# A nanobody against cyanobacterial thymidylate synthase

A proline sits in a surface loop of this thymidylate synthase from Cyanophyceae, offering a small hydrophobic ring with backbone polar groups on either side. That loop and the neighboring helices form the site for a 119-residue nanobody. All structures here are computed, and each verdict on binding is a prediction of interface quality that no experiment has tested.

Target: MPTITALPRLYKPLIKPNQVICGTGQTAVVTGWTVRHTVAKHLQSHEYAAIGQLYSPTRGISALLRNLLANPQVRFLVLINATKEDRNAGAITCLQDFFEKGFEPGKTDTGRPCWLIRSEAPGYIDHEIAPEALQHLRQSLQIQLTPSISEAMAAVRHFAERDPL

Starting nanobody: QVQLQESGGGLVQSGGSLRLSCAASRNSFIMLSMGWYRQAPGNQRELVASIFSNGNIKYVDSVKGRFTISRDIAENTVYLQMNSLNPEDTAVYYCKGLFFNGDGFYVYWGKGTQVTVSS

The two are predicted to dock like this:
């Protein structure tokens, strides 16, 4: 098949594809502890690229980043920090801090090398992900944190109205 | 495996314009970004402009409003239109491409093209 096209592209997760709801849009949604189907049932599949959950700042961020690297059509990332569980876990805030504050070489709490997110919460990224790839993600995506599902829906629909670049 | 071919450099008077091109060889990688860096003698290589596969664009402040990066997806080519050039823009301009094959992340550089702006 031809490799290059300007047509909308279905999001294709490399890691844990059963845990991601995929669409043809340009916004990825990170739902935190909110069940991803709760968000998806109010959207059309062309309005989002992906809807997935992130529970912990020390687990799951690397899989999310690897999937984003495989899907470079994504322009926007909407983060949902809507529940007490989200706020207690700190995963959404830590992910936001990766984009805003960056990362540095470090070690996990068990002493394994990692990229340590510059955040008050401990957040880890697999050392095997090249730092150039991490900087690419930080430079290429527009991030919007939302404190409620309704604000997240509004943000997703707003971004869906923008023409692809 | 990816080769980047630059063209369009040269000598121009202050206030003039140049258009740089950078063509990437055919490849099966996902192109994440392409962009332009420059290096004047005695200085470190610095970013000028980048265009990402999603269409987002970044410029260094000193060229905003004067330089425009654009792309032709079908030709795997990125352009840098440089207007209102001044002698401080004199440098070797390098094309950089960032690519991903699903497993590894790859950076390629062009050989550079000289831009000289006379007063």
């Amino acid at each position: 098949m031809p490799t290059i096209t300007a047509l909308p592209r279905l999001y294709k997760p490399l890691i844990k594809p059963n845990q991601v709801i995929c669409g043809t849009g340009q916004t990825a949604v990170v739902t935190g502890w909110t069940v991803r189907h709760t968000v998806a049932k109010h959207l059309q599949s062309h309005e989002y690229a992906a809807i997935g959950q992130l529970y912990s700042p020390t687990r799951g961020i690397s899989a999310l980043l690897r999937n984003l690297l495989a899907n470079p059509q994504v322009r926007f990332l909407v983060l949902i920090n809507a529940t007490k569980e989200d706020r207690n876990a700190g995963a959404i805030t830590c992910l936001q801090d990766f984009f805003e504050k960056g990362f540095e070489p470090g070690k996990t709490d068990t002493g394994r090398p990692c990229w340590l997110i510059r955040s008050e919460a401990p957040g880890y990224i697999d050392h095997e992900i090249a730092p150039e790839a991490l900087q690419h993600l930080r430079q290429s995506l527009q991030i919007q944190l939302t404190p409620s599902i309704s604000e997240a829906m509004a943000a997703v629909r707003h971004f869906a109205e923008r023409d692809p670049l | 495996q990816v080769q980047l071919q630059e063209s369009g450099g040269g000598l121009v008077q202050s206030g003039g314009s140049l258009r740089l091109s950078c063509a990437a060889s055919r490849n099966s990688f996902i192109m994440l970004s392409m962009g332009w860096y420059r290096q004047a003698p005695g200085n470190q290589r610095e970013l000028v402009a980048s265009i990402f596969s999603n269409g987002n664009i970044k410029y260094v402040d000193s060229v905003k409003g004067r330089f425009t990066i654009s792309r032709d997806i079908a030709e795997n080519t990125v352009y840098l239109q440089m207007n209102s050039l001044n002698p401080e823009d004199t440098a070797v301009y390098y094309c950089k491409g960032l690519f991903f094959n699903g497993d590894g992340f790859y950076v390629y550089w062009g050989k550079g093209t000289q831009v000289t702006v006379s007063s």

Numbering runs sequentially along each chain, with no antibody scheme. The proline is target P72. The nanobody's CDR1 lies over it, CDR2 reaches from this loop to target Q139 and S140, and CDR3 rests on target L69, A70, A130 and A133. Each step mutates the parent sequence, meaning the best design so far, and is judged against it.

## Step 1: G55N

G55, in the nanobody's CDR2, only grazes L165 at the target's C-terminus. With asparagine here, predicted binding is weaker and the parent sequence stays. The mutant has no reliable pose. Since so little contact is at stake, the cause may lie within CDR2, where glycine allows a backbone freedom that other residues restrict.

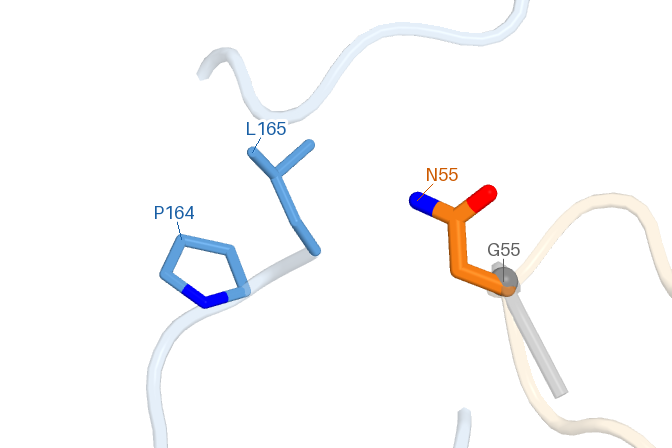
G55N near target P164 and L165, with the old side chain in gray, the new one in orange and target residues in blue. Only one of the repeated predictions is pictured each time, with dashes for its possible hydrogen bonds; the description keeps to bonds found in a majority of the models.

## Step 2: I30T

In CDR1, I30 packs against target A70 and P72. The threonine variant is predicted to bind worse and is dropped. It cannot be placed on the target with confidence. Threonine keeps the beta branch but is shorter and carries a hydroxyl, probably a poorer match for an alanine methyl and a proline ring.

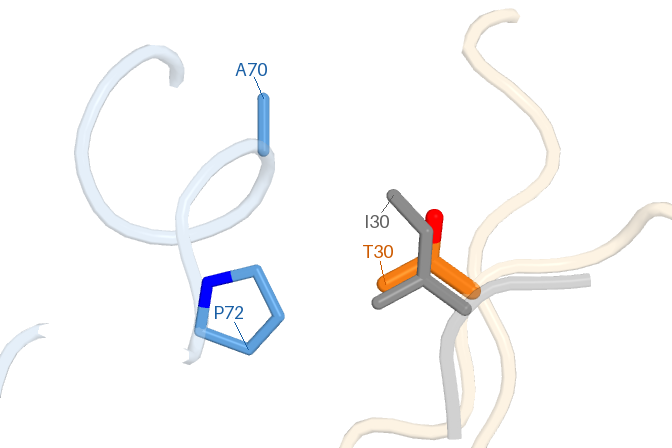
I30T beside target A70 and P72.

## Step 3: N54S

N54 of CDR2 hydrogen-bonds to the backbone of target V74 and S140 and leans on target R75. Serine is predicted to be deleterious, so asparagine remains. No dependable pose emerges. An amide can donate and accept hydrogen bonds in several directions at once, and a short hydroxyl side chain probably cannot bridge these separate stretches of backbone.

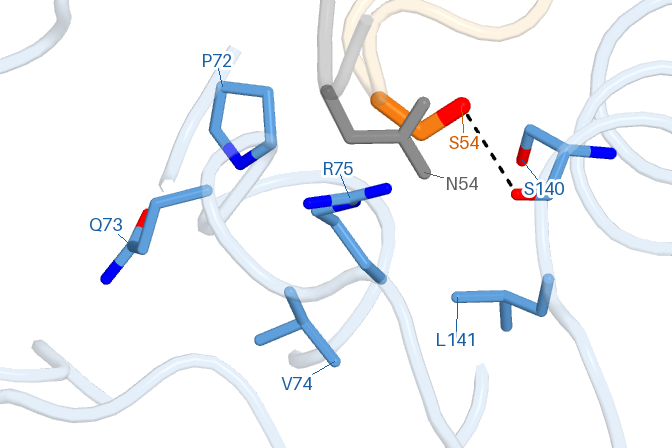
N54S among target P72, Q73, V74, R75, S140 and L141.

## Step 4: F52S

The ring of CDR2 residue F52 lies against Q139 and S140 on a target helix. Predicted binding is weaker with serine, and the mutation is discarded. The complex is too uncertain to read contacts from, but removing the ring presumably takes away a broad surface that seats CDR2 on this helix.

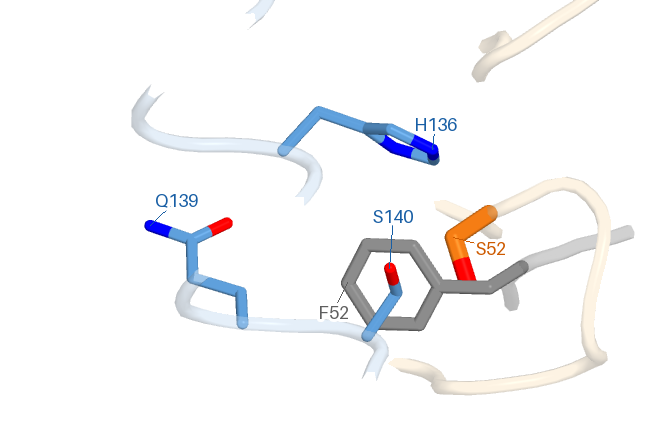
F52S with target H136, Q139 and S140.

## Step 5: S53A

S53, also in CDR2, makes a hydrogen bond to the backbone of target P72. The alanine variant is predicted to bind far better and becomes the parent sequence.

A53 gives up the hydrogen bond and packs on P72 instead. A buried hydroxyl has to repay the cost of leaving water, and this one may not have done so, whereas a methyl group suits the proline ring. In the new parent sequence, the nanobody's N54 also makes a backbone-to-backbone hydrogen bond with P72, suggesting that the loop seats more closely.

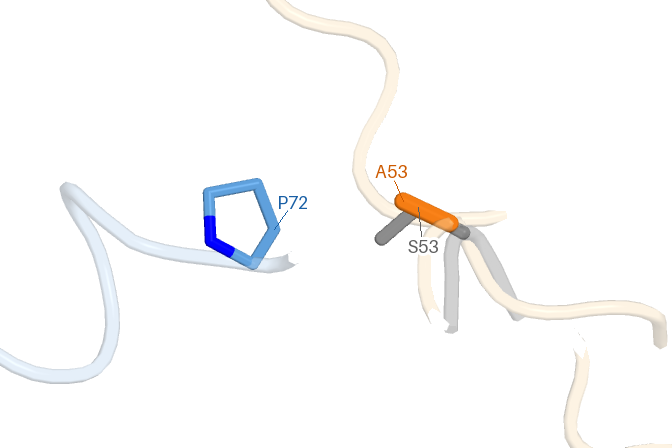
S53A next to target P72.

## Step 6: N54L

Besides that bond to P72, the nanobody's N54 now packs on target Q73 and R75 and still bonds to the backbone of V74 and S140. With leucine, predicted binding is much weaker, and N54 is kept. The mutant finds no convincing pose. Leucine is roughly asparagine's shape without its polar atoms, so together with the serine result this points to a need for both the reach and the hydrogen bonding of the amide.

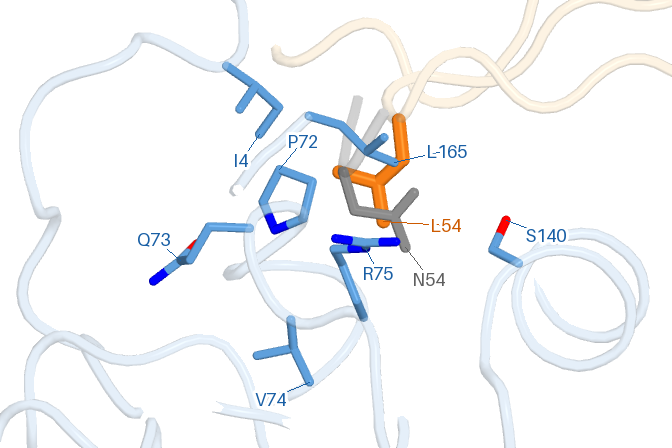
N54L with target I4, P72, Q73, V74, R75, S140 and L165.

## Step 7: S33D/A53H

S33 of CDR1 brushes target H136, while A53 of CDR2 sits on target P72. The pair is predicted to be strongly deleterious, and neither mutation is carried forward. The pose is unresolved. Histidine may be too bulky for the space over the proline, or aspartate may bury a charge, but this step cannot separate the two.

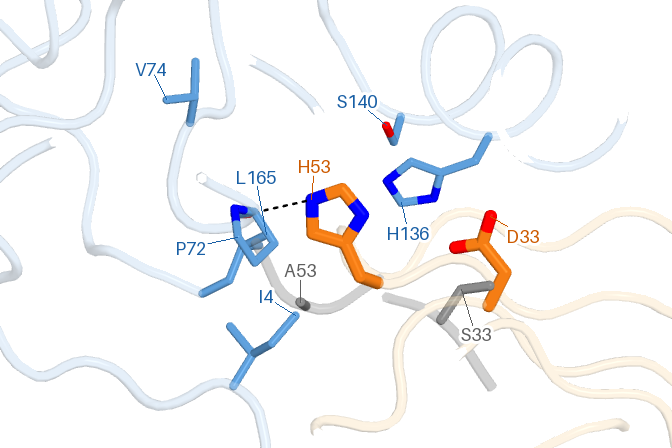
S33D/A53H with target I4, P72, V74, H136, S140 and L165.

## Step 8: N56R

N56 in CDR2 hydrogen-bonds to the backbone of target S140. Predicted binding is stronger with arginine, which joins S53A in the parent sequence.

R56 packs on S140 and bonds to the backbone of target Q139. Elsewhere, the nanobody's framework residue R71 gains contact with target I4. The longer side chain may help by laying its aliphatic stem over the end of the helix, though the framework contact could also contribute.

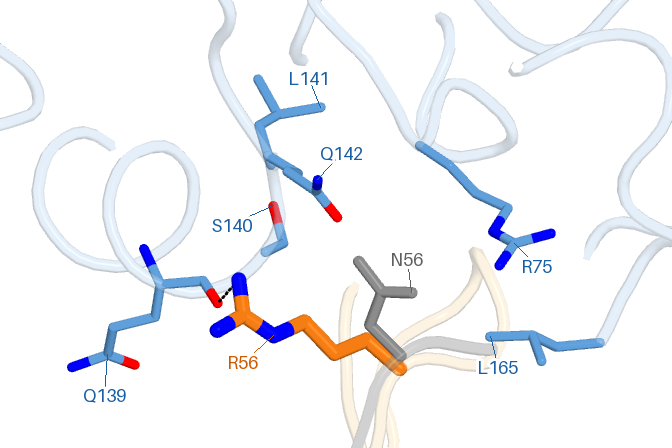
N56R near target R75, Q139, S140, L141, Q142 and L165.

## Step 9: M31L/F105V

M31 in CDR1 makes only glancing contact with target P72, and F105 in CDR3 packs against target L69 and A133. The double mutant is predicted to bind better, so both mutations enter the parent sequence.

L31 is as marginal to the interface as methionine was, and V105 keeps A133 but no longer reaches L69. These contacts do not explain the gain. The smaller valine might ease the fit of CDR3, or leucine might steady CDR1, but neither can be credited alone.

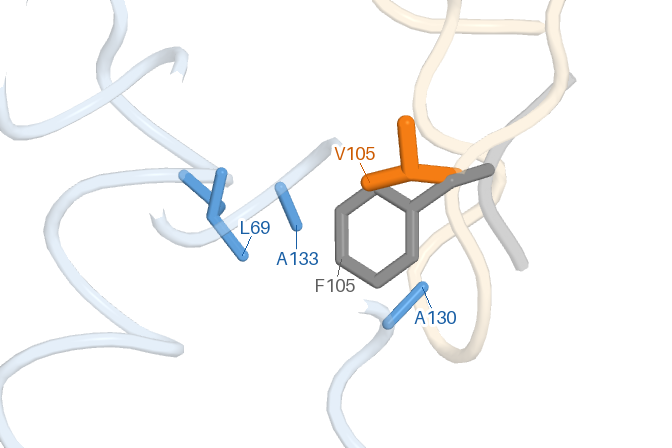
F105V with target L69, A130 and A133.

## Step 10: F99Y

F99 belongs to CDR3 and has no consistent contact with the target. Tyrosine is predicted to be neutral, leaving the parent sequence as it is. Y99 does not engage the target either, so the added hydroxyl appears to have nothing to gain or disturb at the interface.

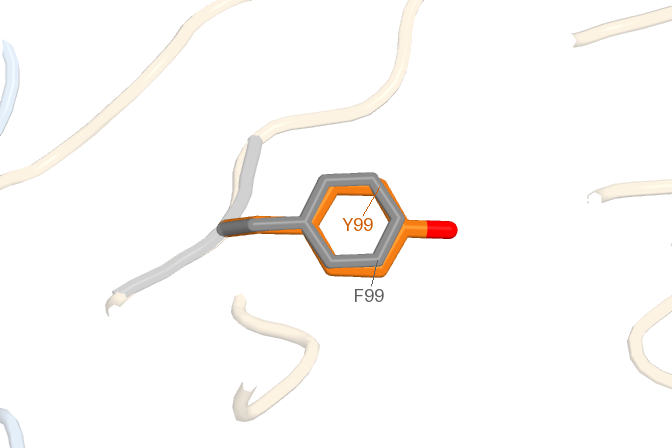
F99Y, with no target residue close enough to be drawn.

## Step 11: F52R

In the current parent sequence, F52 of CDR2 covers target H136 as well as Q139 and S140. The arginine variant is predicted to bind far worse and is set aside.

R52 hydrogen-bonds to Q139 and S140 and still packs on S140, but it loses H136 and the nanobody's pose shifts. New polar contacts from a flexible, charged side chain seem a poor exchange for a flat ring spanning a turn of helix.

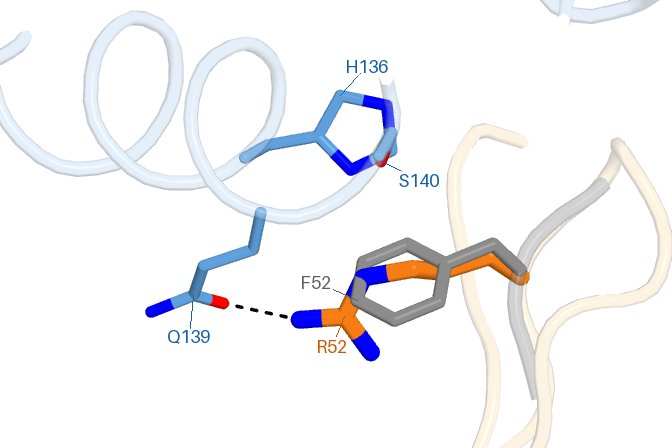
F52R against target H136, Q139 and S140.

## Step 12: V107I

V107 of CDR3 lies just within reach of target E132. Predicted binding is essentially unchanged with isoleucine, and valine is retained. The extra carbon does bring I107 into packing contact with E132, but a little hydrophobic surface against a charged, probably mobile side chain is unlikely to be worth much.

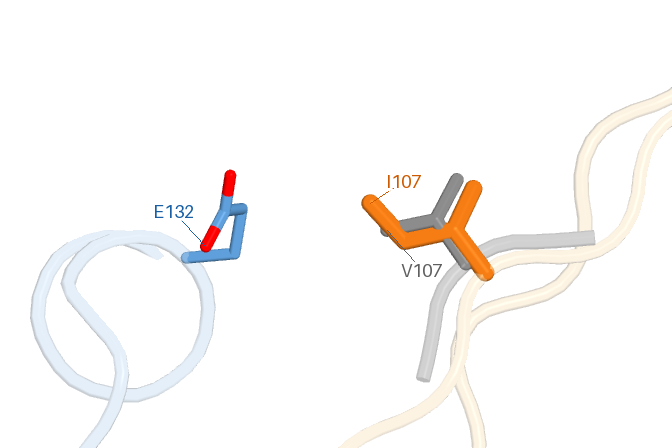
V107I beside target E132.

## Step 13: R56L

R56 of CDR2 packs on target S140, although its bond to Q139 is no longer evident in this parent sequence. The leucine variant is predicted to bind about as well, and arginine stays. L56 packs on S140 too. This suggests that the position benefits from aliphatic bulk, and that arginine's charge and hydrogen bonding are dispensable.

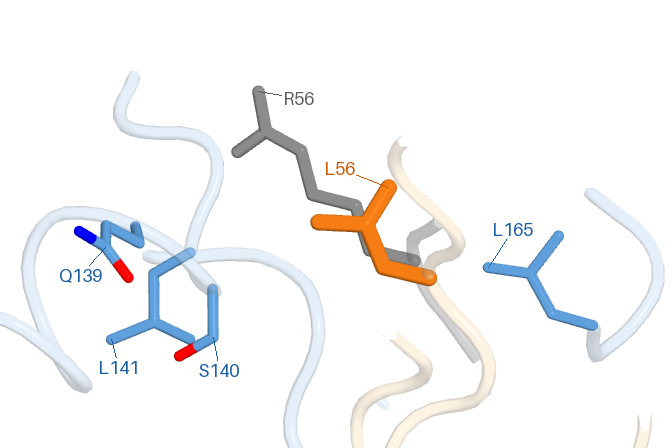
R56L with target Q139, S140, L141 and L165.

## Step 14: F52I/F100I

F52 in CDR2 rests on target H136, Q139 and S140, and F100 in CDR3 on a hydrophobic patch of target L14, L69 and A70. With isoleucine at both positions, predicted binding is much weaker, so both rings are kept.

No trustworthy pose remains. Isoleucine is hydrophobic but lacks the reach and flat face of phenylalanine. Position 52 is already sensitive on its own and could account for the whole loss, so the effect at position 100 is unknown.

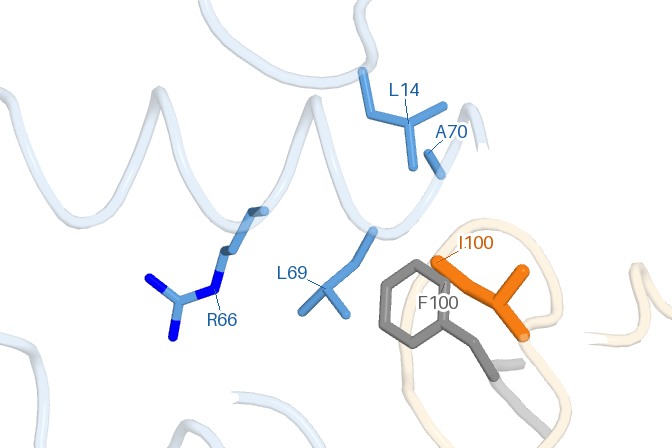
F100I with target L14, R66, L69 and A70.

## Step 15: F52N

Here the nanobody's F52, with the same contacts to target H136, Q139 and S140, is mutated alone. Asparagine is predicted to be strongly deleterious and is not adopted. N52 holds on to H136 but loses Q139 and S140. Arginine kept the opposite end of this patch, which suggests that the ring's value lies in covering all of it at once.

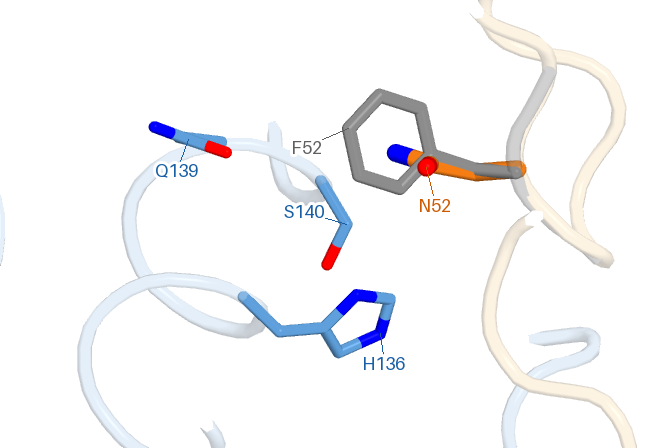
F52N facing target H136, Q139 and S140.

## Step 16: G55P

G55 of CDR2 still makes only faint contact with target L165. The proline variant is predicted to bind worse, and glycine remains.

P55 packs on L165, but the nanobody's adjacent N54 loses its backbone-to-backbone bond with target P72 and gains a backbone hydrogen bond to target R75. Proline's constrained backbone appears to reshape the turn. As with G55N, the likeliest reading is that CDR2 needs glycine's freedom to present N54 properly.

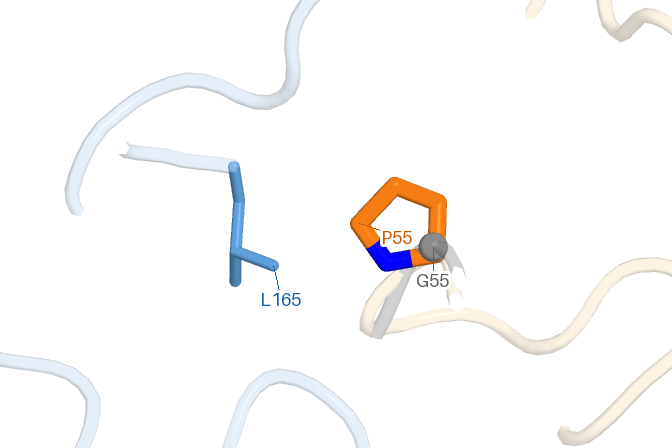
G55P next to target L165.

## Step 17: I30W

The nanobody's I30 continues to pack on target A70 and P72. Predicted binding is far weaker with tryptophan, so the parent sequence is unchanged.

W30 keeps those contacts, adds target L14 and hydrogen-bonds to the backbone of A70, so the contacts alone do not account for the loss. The indole may crowd a patch that the nanobody's F100 also uses. Taken with I30T, this suggests a preference for a medium-sized nonpolar side chain.

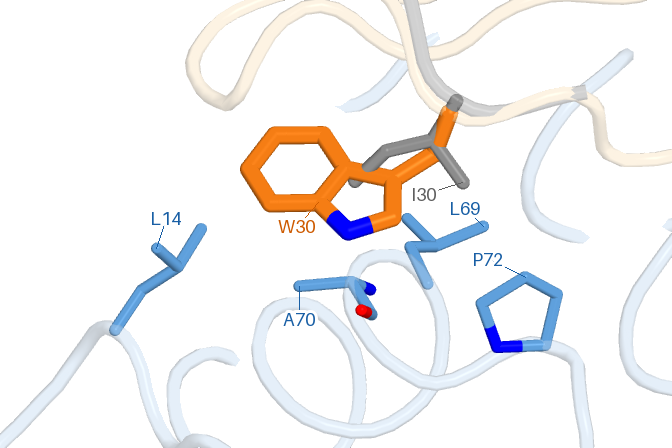
I30W with target L14, L69, A70 and P72.

## Step 18: N54P/K58F

N54 of CDR2 bonds to the backbone of target P72, V74 and S140 and packs along Q73, V74 and R75, while the nanobody's K58 rests on target Q139. This combination is predicted to bind much worse, and neither mutation is kept.

F58 still packs on Q139, but P54 retains only the R75 contact. Proline has neither a side-chain amide nor a backbone NH. The earlier results at position 54 make it the likelier cause, although a contribution from K58F cannot be excluded.

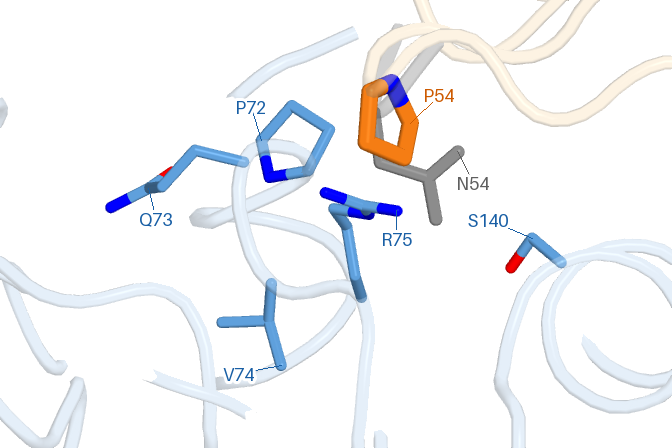
N54P among target P72, Q73, V74, R75 and S140.

## What this target wants from a binder

The best design is the parent sequence from step 9, carrying M31L/S53A/N56R/F105V. It is predicted to bind far better than the starting nanobody, with a confidently modelled interface.

Final nanobody: QVQLQESGGGLVQSGGSLRLSCAASRNSFILLSMGWYRQAPGNQRELVASIFANGRIKYVDSVKGRFTISRDIAENTVYLQMNSLNPEDTAVYYCKGLFFNGDGVYVYWGKGTQVTVSS

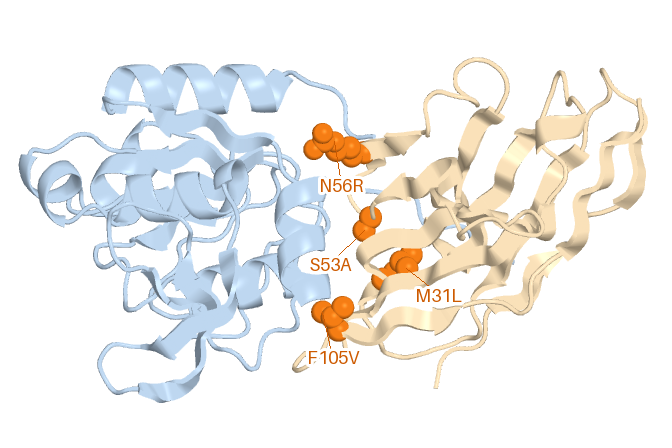
The final complex, with the target in pale blue, the nanobody in pale orange and side chains that differ from the start as orange spheres.

The predictions favor an interface built on CDR2. Nanobody position 52 wants phenylalanine across target H136, Q139 and S140, and position 53 a small nonpolar side chain on target P72. Position 54 wants asparagine to bond with the target backbone, followed by glycine at 55, probably to shape the turn. Position 56 is more permissive, with arginine and leucine serving about equally against target S140.

In CDR1, the predictions favor isoleucine at position 30, over target A70 and P72. The modelled interface also has nanobody L32 on target L69, P72 and H136, F100 on target L14, L69 and A70, and V105 on target A133, though none of these is tested in isolation. Conservative mutations at nanobody positions 99 and 107 make little difference.

The predictions argue against replacing the nanobody's F52, N54 or G55, and against a small polar or very bulky residue at position 30. They also caution against adding contacts for their own sake: F52R and I30W both make new hydrogen bonds and are predicted to bind far worse, while S53A gives one up and brings the largest predicted gain.